The target, a conserved protein from Sulfolobus acidocaldarius, had the sequence: MRLFKLEKKQNQLEIINNTPKKVLLRRVALSYEVTTFGYEMERVPKLITEEVSLEKEVEPEKSIRIPLKLDTLKRVSIVYRAEDSDITLREDIDL

The starting binder, a nanobody, had the sequence: QVQLVESGGGLVQAGGSLRLSCAASGFTVSTNSMYWYRQAPGKEREWVAAILRKGGKTRYADSVKGRFTISRDNAKNTVYLQMNSLKPEDTAVYYCNVWKIYRDARLDFYWGQGTQVTVSA

Predicted complex (target, then binder):
């Protein structure tokens, strides 16, 4: 079961609450793959991570949008709390 | 340990009604939020209705709001889905579900085997 649906549109990520629960999205970590060059000019892939503080409530079937810095998004980590629990959870999504 | 057993599915004409039942064992329905999901052929499983443990608040997907009603009978440890004004697009396997959130931040989902609902035009 997929708790959050992700839609990537050019420079934005839409995070859709695909649960029957209201969720508090606390923060999101966005991991981008970038190409760097080694000493011999070889291509070296590298992940860089941006953390985005949100603290936004999202109703079932509703969404938020987050700006993306790069078009090479590889991983999204969503830190959230569901409305009937006091436990903070994490959902990791590879693209 | 945790078990969910759905029943009450069947073939029904559009506009008809069905009541689904979910018998639970290994936990108490009154102290857990309970859910109905459905999965049509070739589609992802989607939530349909929720009854939350706190206050028994109910919630419905937009596609079923006003037609479906979730309820529970604590004495029978059973959750129900009353489905009225059924449409062919309600055709799916319906699943009962419970979320278990543990103090160590683990989240487990428990599913029943599902019950088929087929709505003919």
């Amino acid at each position: 079961m997929r708790l959050f649906k992700l839609e990537k549109k050019q420079n934005q990520l839409e995070i859709i609450n695909n649960t029957p629960k209201k969720v508090l999205l606390r923060r999101v970590a966005l991991s981008y793959e970038v190409t760097t060059f080694g000493y011999e000019m070889e291509r070296v892939p590298k992940l860089i991570t941006e953390e985005v503080s949100l603290e936004k409530e999202v109703e079932p079937e509703k969404s938020i949008r987050i700006p993306l810095k790069l078009d090479t998004l590889k991983r999204v980590s969503i830190v959230y709390r569901a409305e009937d629990s006091d436990i903070t959870l994490r959902e990791d999504i590879d693209l | 340990q945790v078990q969910l057993v759905e029943s009450g599915g069947g073939l029904v004409q559009a506009g008809g009604s069905l009541r689904l039942s979910c018998a639970a064992s290994g936990f108490t329905v009154s102290t857990n939020s309970m859910y109905w999901y459905r999965q049509a052929p070739g589609k992802e499983r989607e939530w349909v209705a929720a009854i939350l443990r706190k206050g028994g608040k109910t919630r419905y997907a937009d596609s079923v709001k006003g037609r479906f009603t979730i309820s529970r009978d604590n004495a029978k440890n059973t959750v129900y889905l009353q489905m009225n004004s059924l449409k062919p697009e309600d055709t799916a396997v319906y699943y009962c579900n419970v979320w278990k959130i543990y103090r160590d931040a683990r989240l487990d989902f428990y599913w029943g085997q599902g019950t088929q609902v087929t709505v003919s035009a």

The site comprised target Met1 to Leu3, Asn18 to Lys22, Pro60 and Glu61, and an acidic loop running from Glu83 toward the hydrophobic Ile87 and Leu89. All structures and binding effects described here were predicted, not measured. Residues are numbered sequentially along each chain, not by an antibody scheme. Each variant carried mutations in the binder and was compared with the baseline, the best design up to that point.

The first variant had isoleucine in place of Ser33, aspartate in place of Tyr35 and valine in place of Leu107. In CDR1, Ser33 had hydrogen-bonded to target Asp84, and Tyr35 had lain against target Pro20 and Lys21. In CDR3, Leu107 had grazed target Leu3, Tyr80 and Leu89. The set was predicted to be highly detrimental to binding. No reliable pose emerged, perhaps because the CDR1 contacts were disrupted.

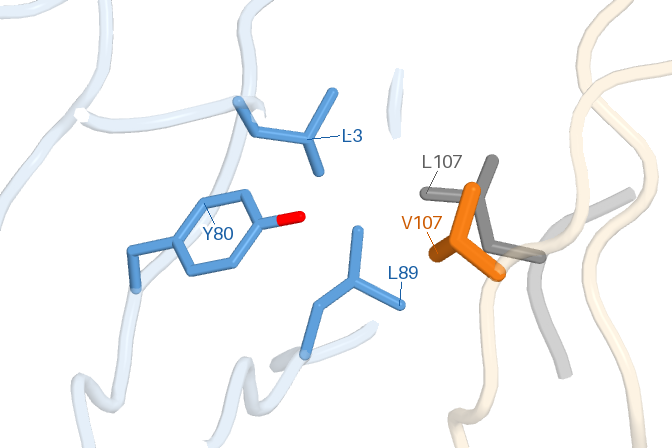
Valine (orange) in place of Leu107 (gray), with target Leu3, Tyr80 and Leu89 (blue). These views use one predicted model apiece and draw its polar contacts as dashes; the discussion ignores those that don't recur across predictions.

The binder was next altered by glutamine in place of Phe109, a CDR3 residue resting on target Met1 and Leu3. Its predicted grip was greatly loosened. The complex became uncertain, suggesting that a polar amide could not replace the ring on this hydrophobic patch.

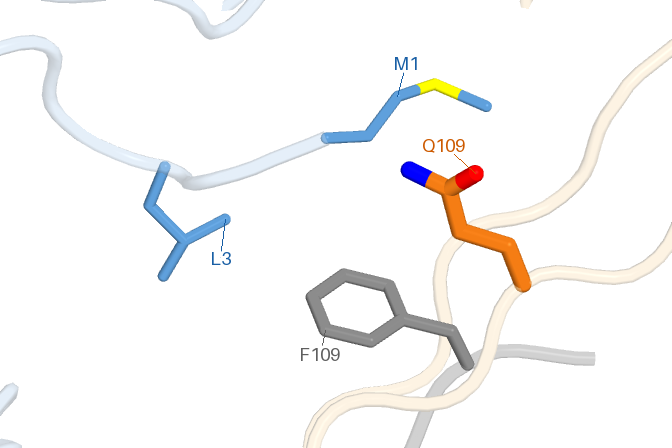
Glutamine in place of Phe109, with target Met1 and Leu3.

Another variant had tyrosine in place of Arg59, glutamate in place of Trp99 and serine in place of Ile101. Arg59, in CDR2, had formed a salt bridge with target Glu83 and a hydrogen bond to the backbone of target Pro20. In CDR3, Trp99 had covered target Met1, Leu3, Thr19 and Lys21, and Ile101 had met target Ile87 and Leu89. Modelled binding declined steeply. No pose was convincing, plausibly because so much nonpolar surface was gone.

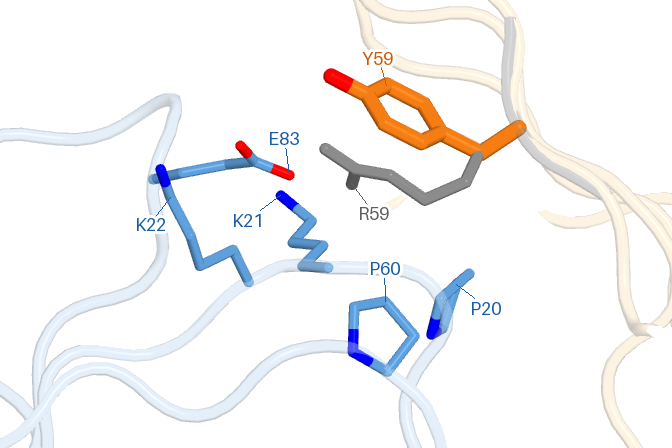
Tyrosine in place of Arg59, overlaid on the earlier pose near target Pro20, Pro60 and Glu83.

Glycine in place of Ala50, a CDR2 residue that had brushed target Pro20, likely made the binder neither tighter nor looser. Glycine made no lasting contact, binder Glu44 gained a salt bridge to target Lys5, and binder Arg59 left target Pro60. The methyl group apparently mattered little here, and the starting design remained the baseline.

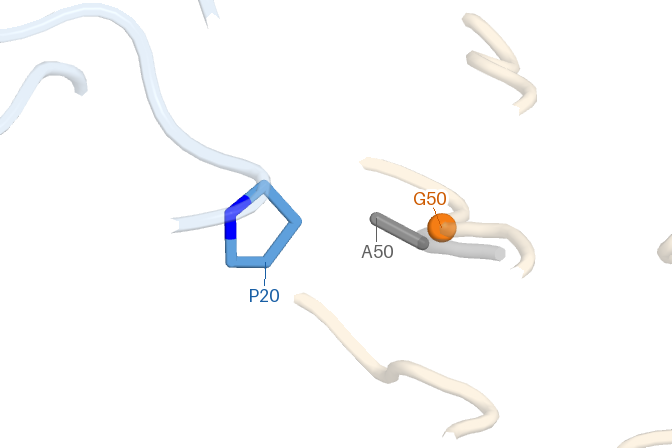
Glycine in place of Ala50, with target Pro20.

Leucines in place of Ser33 and Arg59 came with serine in place of Arg103. The first two had bonded to target Asp84 and Glu83, respectively, while Arg103 in CDR3 had skimmed target Ile87. The combination was predicted to be very harmful to binding. The binder could not be placed reliably, possibly because leucine offers carboxylates no hydrogen bond.

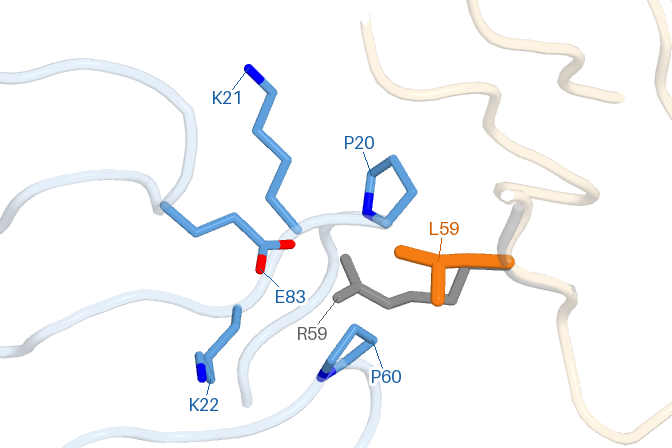
Leucine in place of Arg59, overlaid on the earlier pose near target Pro20 and Glu83.

The binder then received isoleucine in place of Leu52, lysine in place of Arg59 and serine in place of Phe109. Leu52, in CDR2, had just reached target Glu83, the partner of Arg59, and Phe109 had covered target Met1 and Leu3. The computed grip was much loosened, with no dependable pose. A second polar replacement for Phe109 was a plausible cause, though it was not isolated.

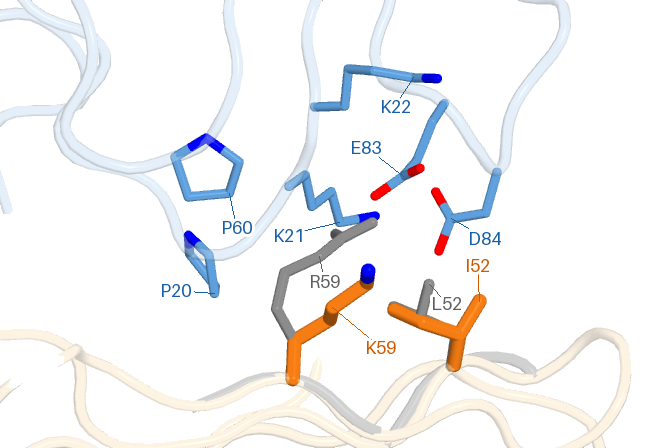
Lysine in place of Arg59 and isoleucine in place of Leu52, overlaid on the earlier pose near target Lys21 and Glu83.

Arginine in place of Lys54 and isoleucine in place of Lys57 accompanied proline in place of Ile101. Neither CDR2 lysine had held a steady contact, whereas Ile101 had rested on target Ile87 and Leu89. Predicted binding improved, and this variant became the baseline. Arg54 lay against target Asp84 and Ser85 and formed a salt bridge with target Asp86. Ile57 stayed free, and Pro101 lightly touched target Ile87. Elsewhere, binder Trp47 gained a hydrogen bond to target Glu61, and binder Ala50 and Leu52 settled onto target Pro20 and Lys21. Arginine's broad guanidinium group probably suited the acidic loop, but the credit could not be divided among the mutations.

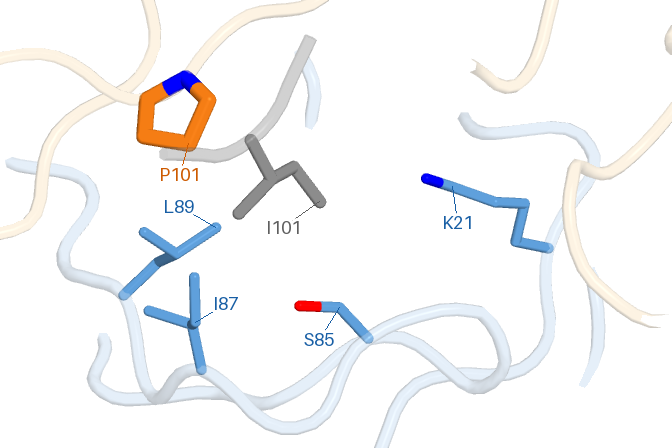
Proline in place of Ile101, with target Ser85, Ile87 and Leu89.

Lysine in place of Asp108, a CDR3 residue with no stable target contact, likely made the binder tighter and was carried forward. The lysine made no direct contact either, although binder Arg53 now leaned on target Asp84. The contacts did not clearly explain the gain.

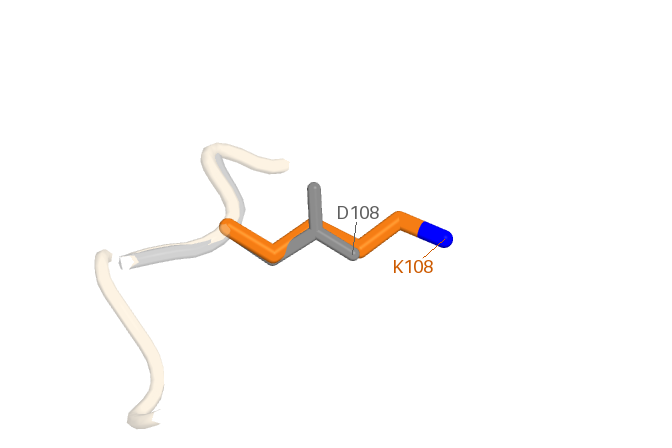
Lysine in place of Asp108, with no target residue near enough to draw.

Valine in place of Pro101, which in this baseline sat against target Ile87, was predicted to be strongly detrimental to binding. Valine kept that contact, but the pose shifted, and binder Trp47, Leu52 and Arg53 lost their recently gained interactions. Proline's constrained backbone may therefore have shaped CDR3 in a way that supported distant contacts.

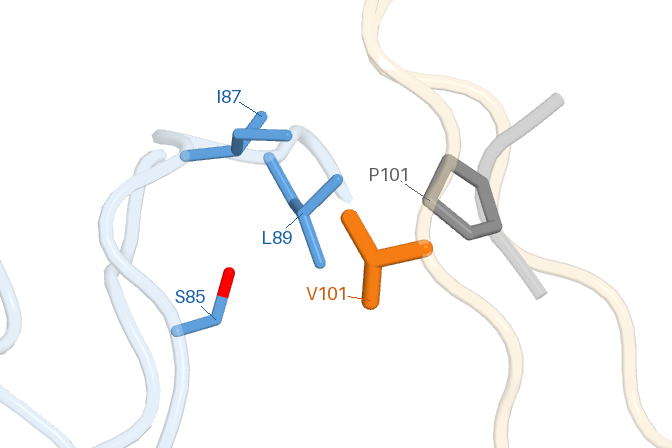
Valine in place of Pro101, with target Ser85, Ile87 and Leu89.

The binder was altered by lysine in place of Arg59, leucine in place of Pro101 and glutamate in place of Leu107. These positions had engaged target Glu83, Ile87 and Leu89, respectively. The expected grip was far looser, and no clear binding mode remained. Losing the proline or putting a charge beside target Leu89 could each have contributed.

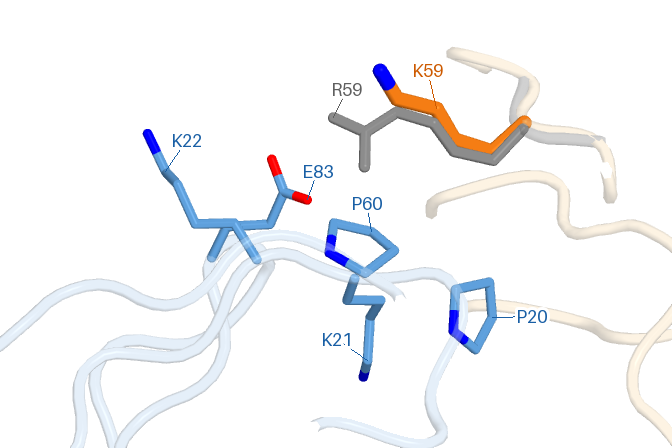
Lysine in place of Arg59, overlaid on the earlier pose near target Pro20 and Glu83.

The next variant had isoleucine in place of Thr31, valine in place of Pro101 and isoleucine in place of Phe109. Thr31, in CDR1, had lacked a steady partner, Pro101 had met target Ile87, and Phe109 had covered target Met1 and Leu3. Modelled binding declined. Val101 reached target Ile87 and Leu89, but Ile109 only grazed its patch, and binder Ala105 lost its contact with target Leu89 and its backbone hydrogen bond to target Arg90. This again suggested that CDR3 sat differently without proline.

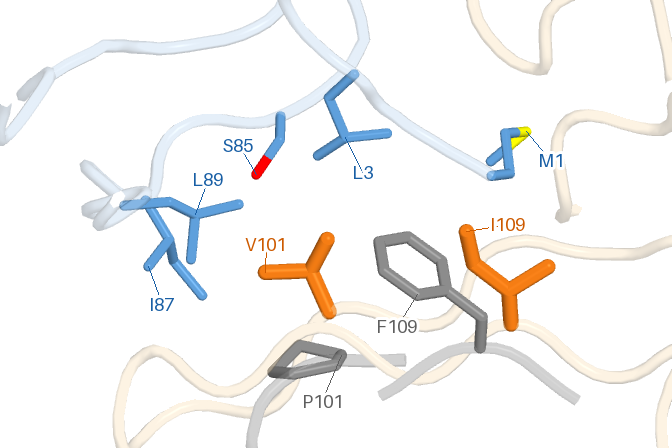
Valine in place of Pro101 and isoleucine in place of Phe109, with target Met1, Leu3, Ile87 and Leu89.

Isoleucine in place of Phe109 was also combined with isoleucine in place of Thr58 and glutamate in place of Asp104. Phe109 had lain on target Met1 and Leu3, Thr58 in CDR2 had made no regular contact, and Asp104 in CDR3 had brushed target Arg90. These mutations likely made a tighter binder, which became the baseline. Ile109 rested on target Met1, while Ile58 and Glu104 added no contacts. Binder Leu107 now reached target Leu3, and binder Tyr35 hydrogen-bonded to target Asp84. Position 109 apparently did not need an aromatic ring, although no single mutation could be credited.

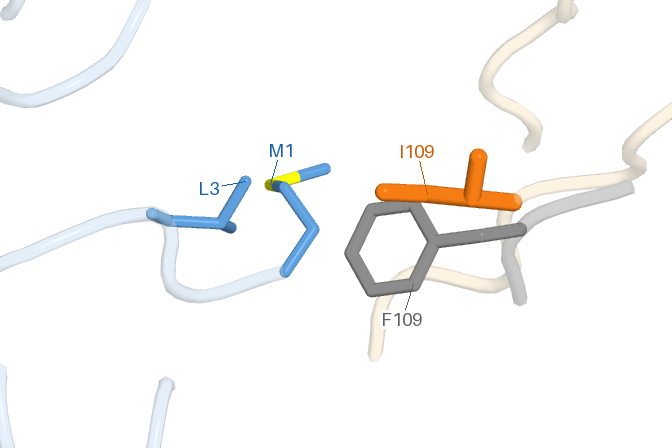
Isoleucine in place of Phe109, with target Met1 and Leu3.

Aspartate in place of Leu52, glutamate in place of Trp99 and valine in place of Ile109 followed. Leu52 had contacted target Lys21, Glu83 and Asp84, Trp99 had spanned target Leu3 and Thr19 to Lys21, and Ile109 had touched target Met1. The set was predicted to be severely detrimental to binding. No trustworthy pose resulted, perhaps because carboxylates replaced hydrophobic packing near an already acidic loop.

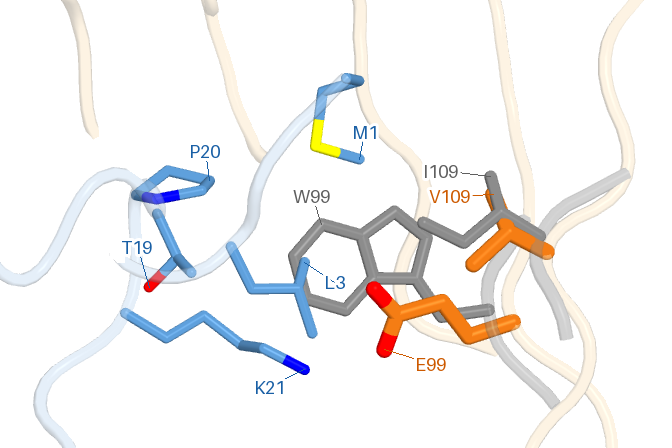
Glutamate in place of Trp99 and valine in place of Ile109, overlaid on the earlier pose near target Met1, Leu3 and Lys21.

The binder was given valines in place of Leu52 and Pro101, and tryptophan in place of Leu107. Leu52 had adjoined the target's acidic loop, Pro101 its Ile87, and Leu107 its Leu3 and Leu89. The predicted grip was greatly weakened, and the pose was unresolved. All three replacements were hydrophobic, so shape probably mattered too.

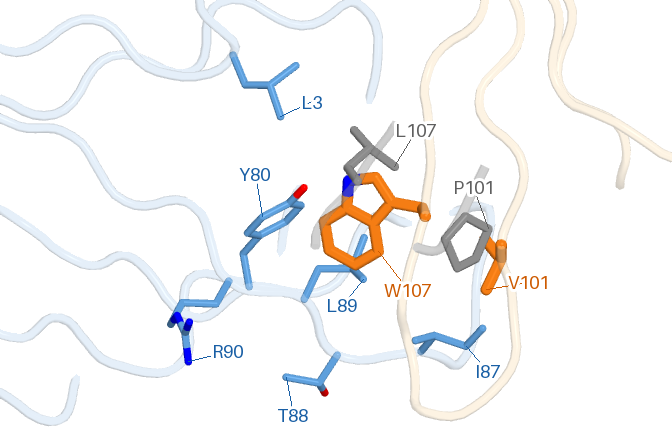
Tryptophan in place of Leu107 and valine in place of Pro101, overlaid on the earlier pose near target Leu3, Ile87 and Leu89.

Valine in place of Leu52 recurred with leucine in place of Ile57 and threonine in place of Pro101. Leu52 had pressed against target Glu83, which Ile57 had only skimmed, and Pro101 had met target Ile87. Computed binding fell sharply. Without a reliable pose the cause was unclear, though shortening residue 52 and removing the proline were both candidates.

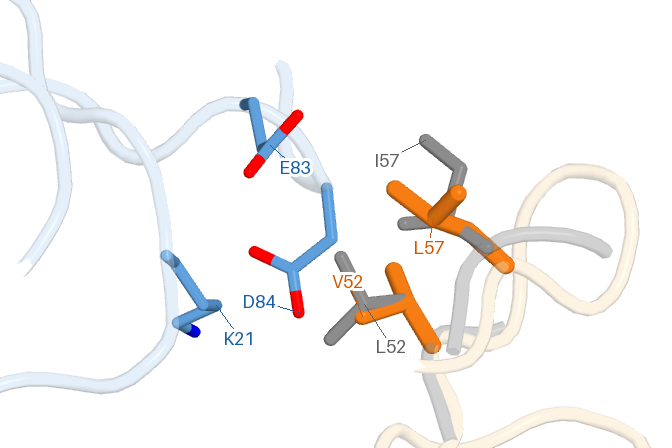
Valine in place of Leu52 and leucine in place of Ile57, overlaid on the earlier pose near target Lys21, Glu83 and Asp84.

Asparagine in place of Ser33, glutamine in place of Ala50 and lysine in place of Arg59 changed partners of target Asp84, Pro20 and Glu83, respectively. Together they likely made a far looser binder. No firm pose was found. The larger residues at 33 and 50 may have crowded the interface, and lysine may not have reproduced arginine's hydrogen bonds.

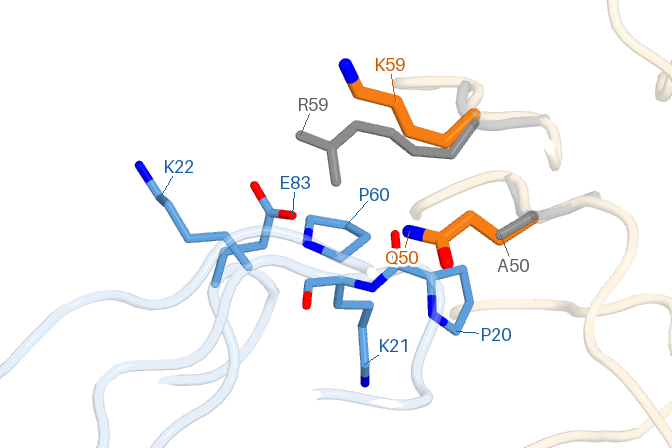
Lysine in place of Arg59 and glutamine in place of Ala50, overlaid on the earlier pose near target Pro20 and Glu83.

Another variant had valine in place of Ser33, threonine in place of Ala50 and lysine in place of Arg53. Ser33 had hydrogen-bonded to target Asp84, Arg53 in CDR2 had bonded to that residue's backbone, and Ala50 had touched target Pro20. The mutations were predicted to be very damaging to binding. Placement was again uncertain, possibly because hydrogen bonds were lost and branched side chains fitted poorly.

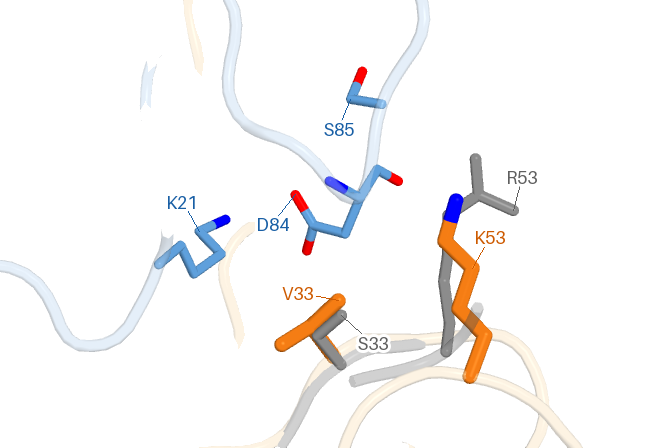
Lysine in place of Arg53 and valine in place of Ser33, overlaid on the earlier pose near target Lys21, Asp84 and Ser85.

The best design thus carried Arg54, Ile57, Ile58, Pro101, Glu104, Lys108 and Ile109. It was predicted to bind far better than the starting design, through a confidently modelled interface, and had the sequence: QVQLVESGGGLVQAGGSLRLSCAASGFTVSTNSMYWYRQAPGKEREWVAAILRRGGIIRYADSVKGRFTISRDNAKNTVYLQMNSLKPEDTAVYYCNVWKPYREARLKIYWGQGTQVTVSA

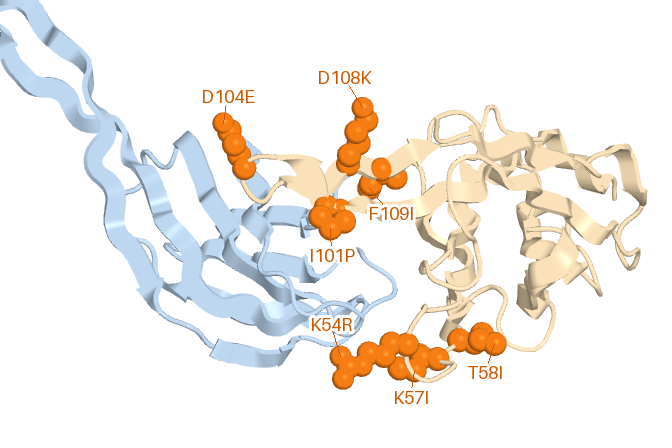
The final complex, with the target pale blue, the binder pale orange and the side chains that differ from the start as orange spheres.

The predictions favored a binder that met the target's acidic loop with hydrogen-bond donors and positive charge: Ser33, Tyr35 and Arg53 at target Asp84, Arg54 at target Asp86, and Arg59 at target Glu83. Around target Pro20 and Lys21, they favored the binder's aromatic Tyr35, Trp47 and Trp99, with Leu52 and a small residue at position 50. Target Met1, Leu3 and Leu89 were best covered by hydrophobic side chains, here binder Leu107 and Ile109 with framework Tyr37 and Trp111, while framework Glu44 paired with target Arg2. In CDR3, proline was preferred to valine at position 101, and lysine to aspartate at 108.

The changes most clearly disfavored were a polar residue at binder position 109 and loss of Pro101. Acidic residues on the hydrophobic contacts, larger residues at 33 and 50, and replacements for Leu52 or Arg59 also accompanied much weaker predicted binding, but were tested only in combination.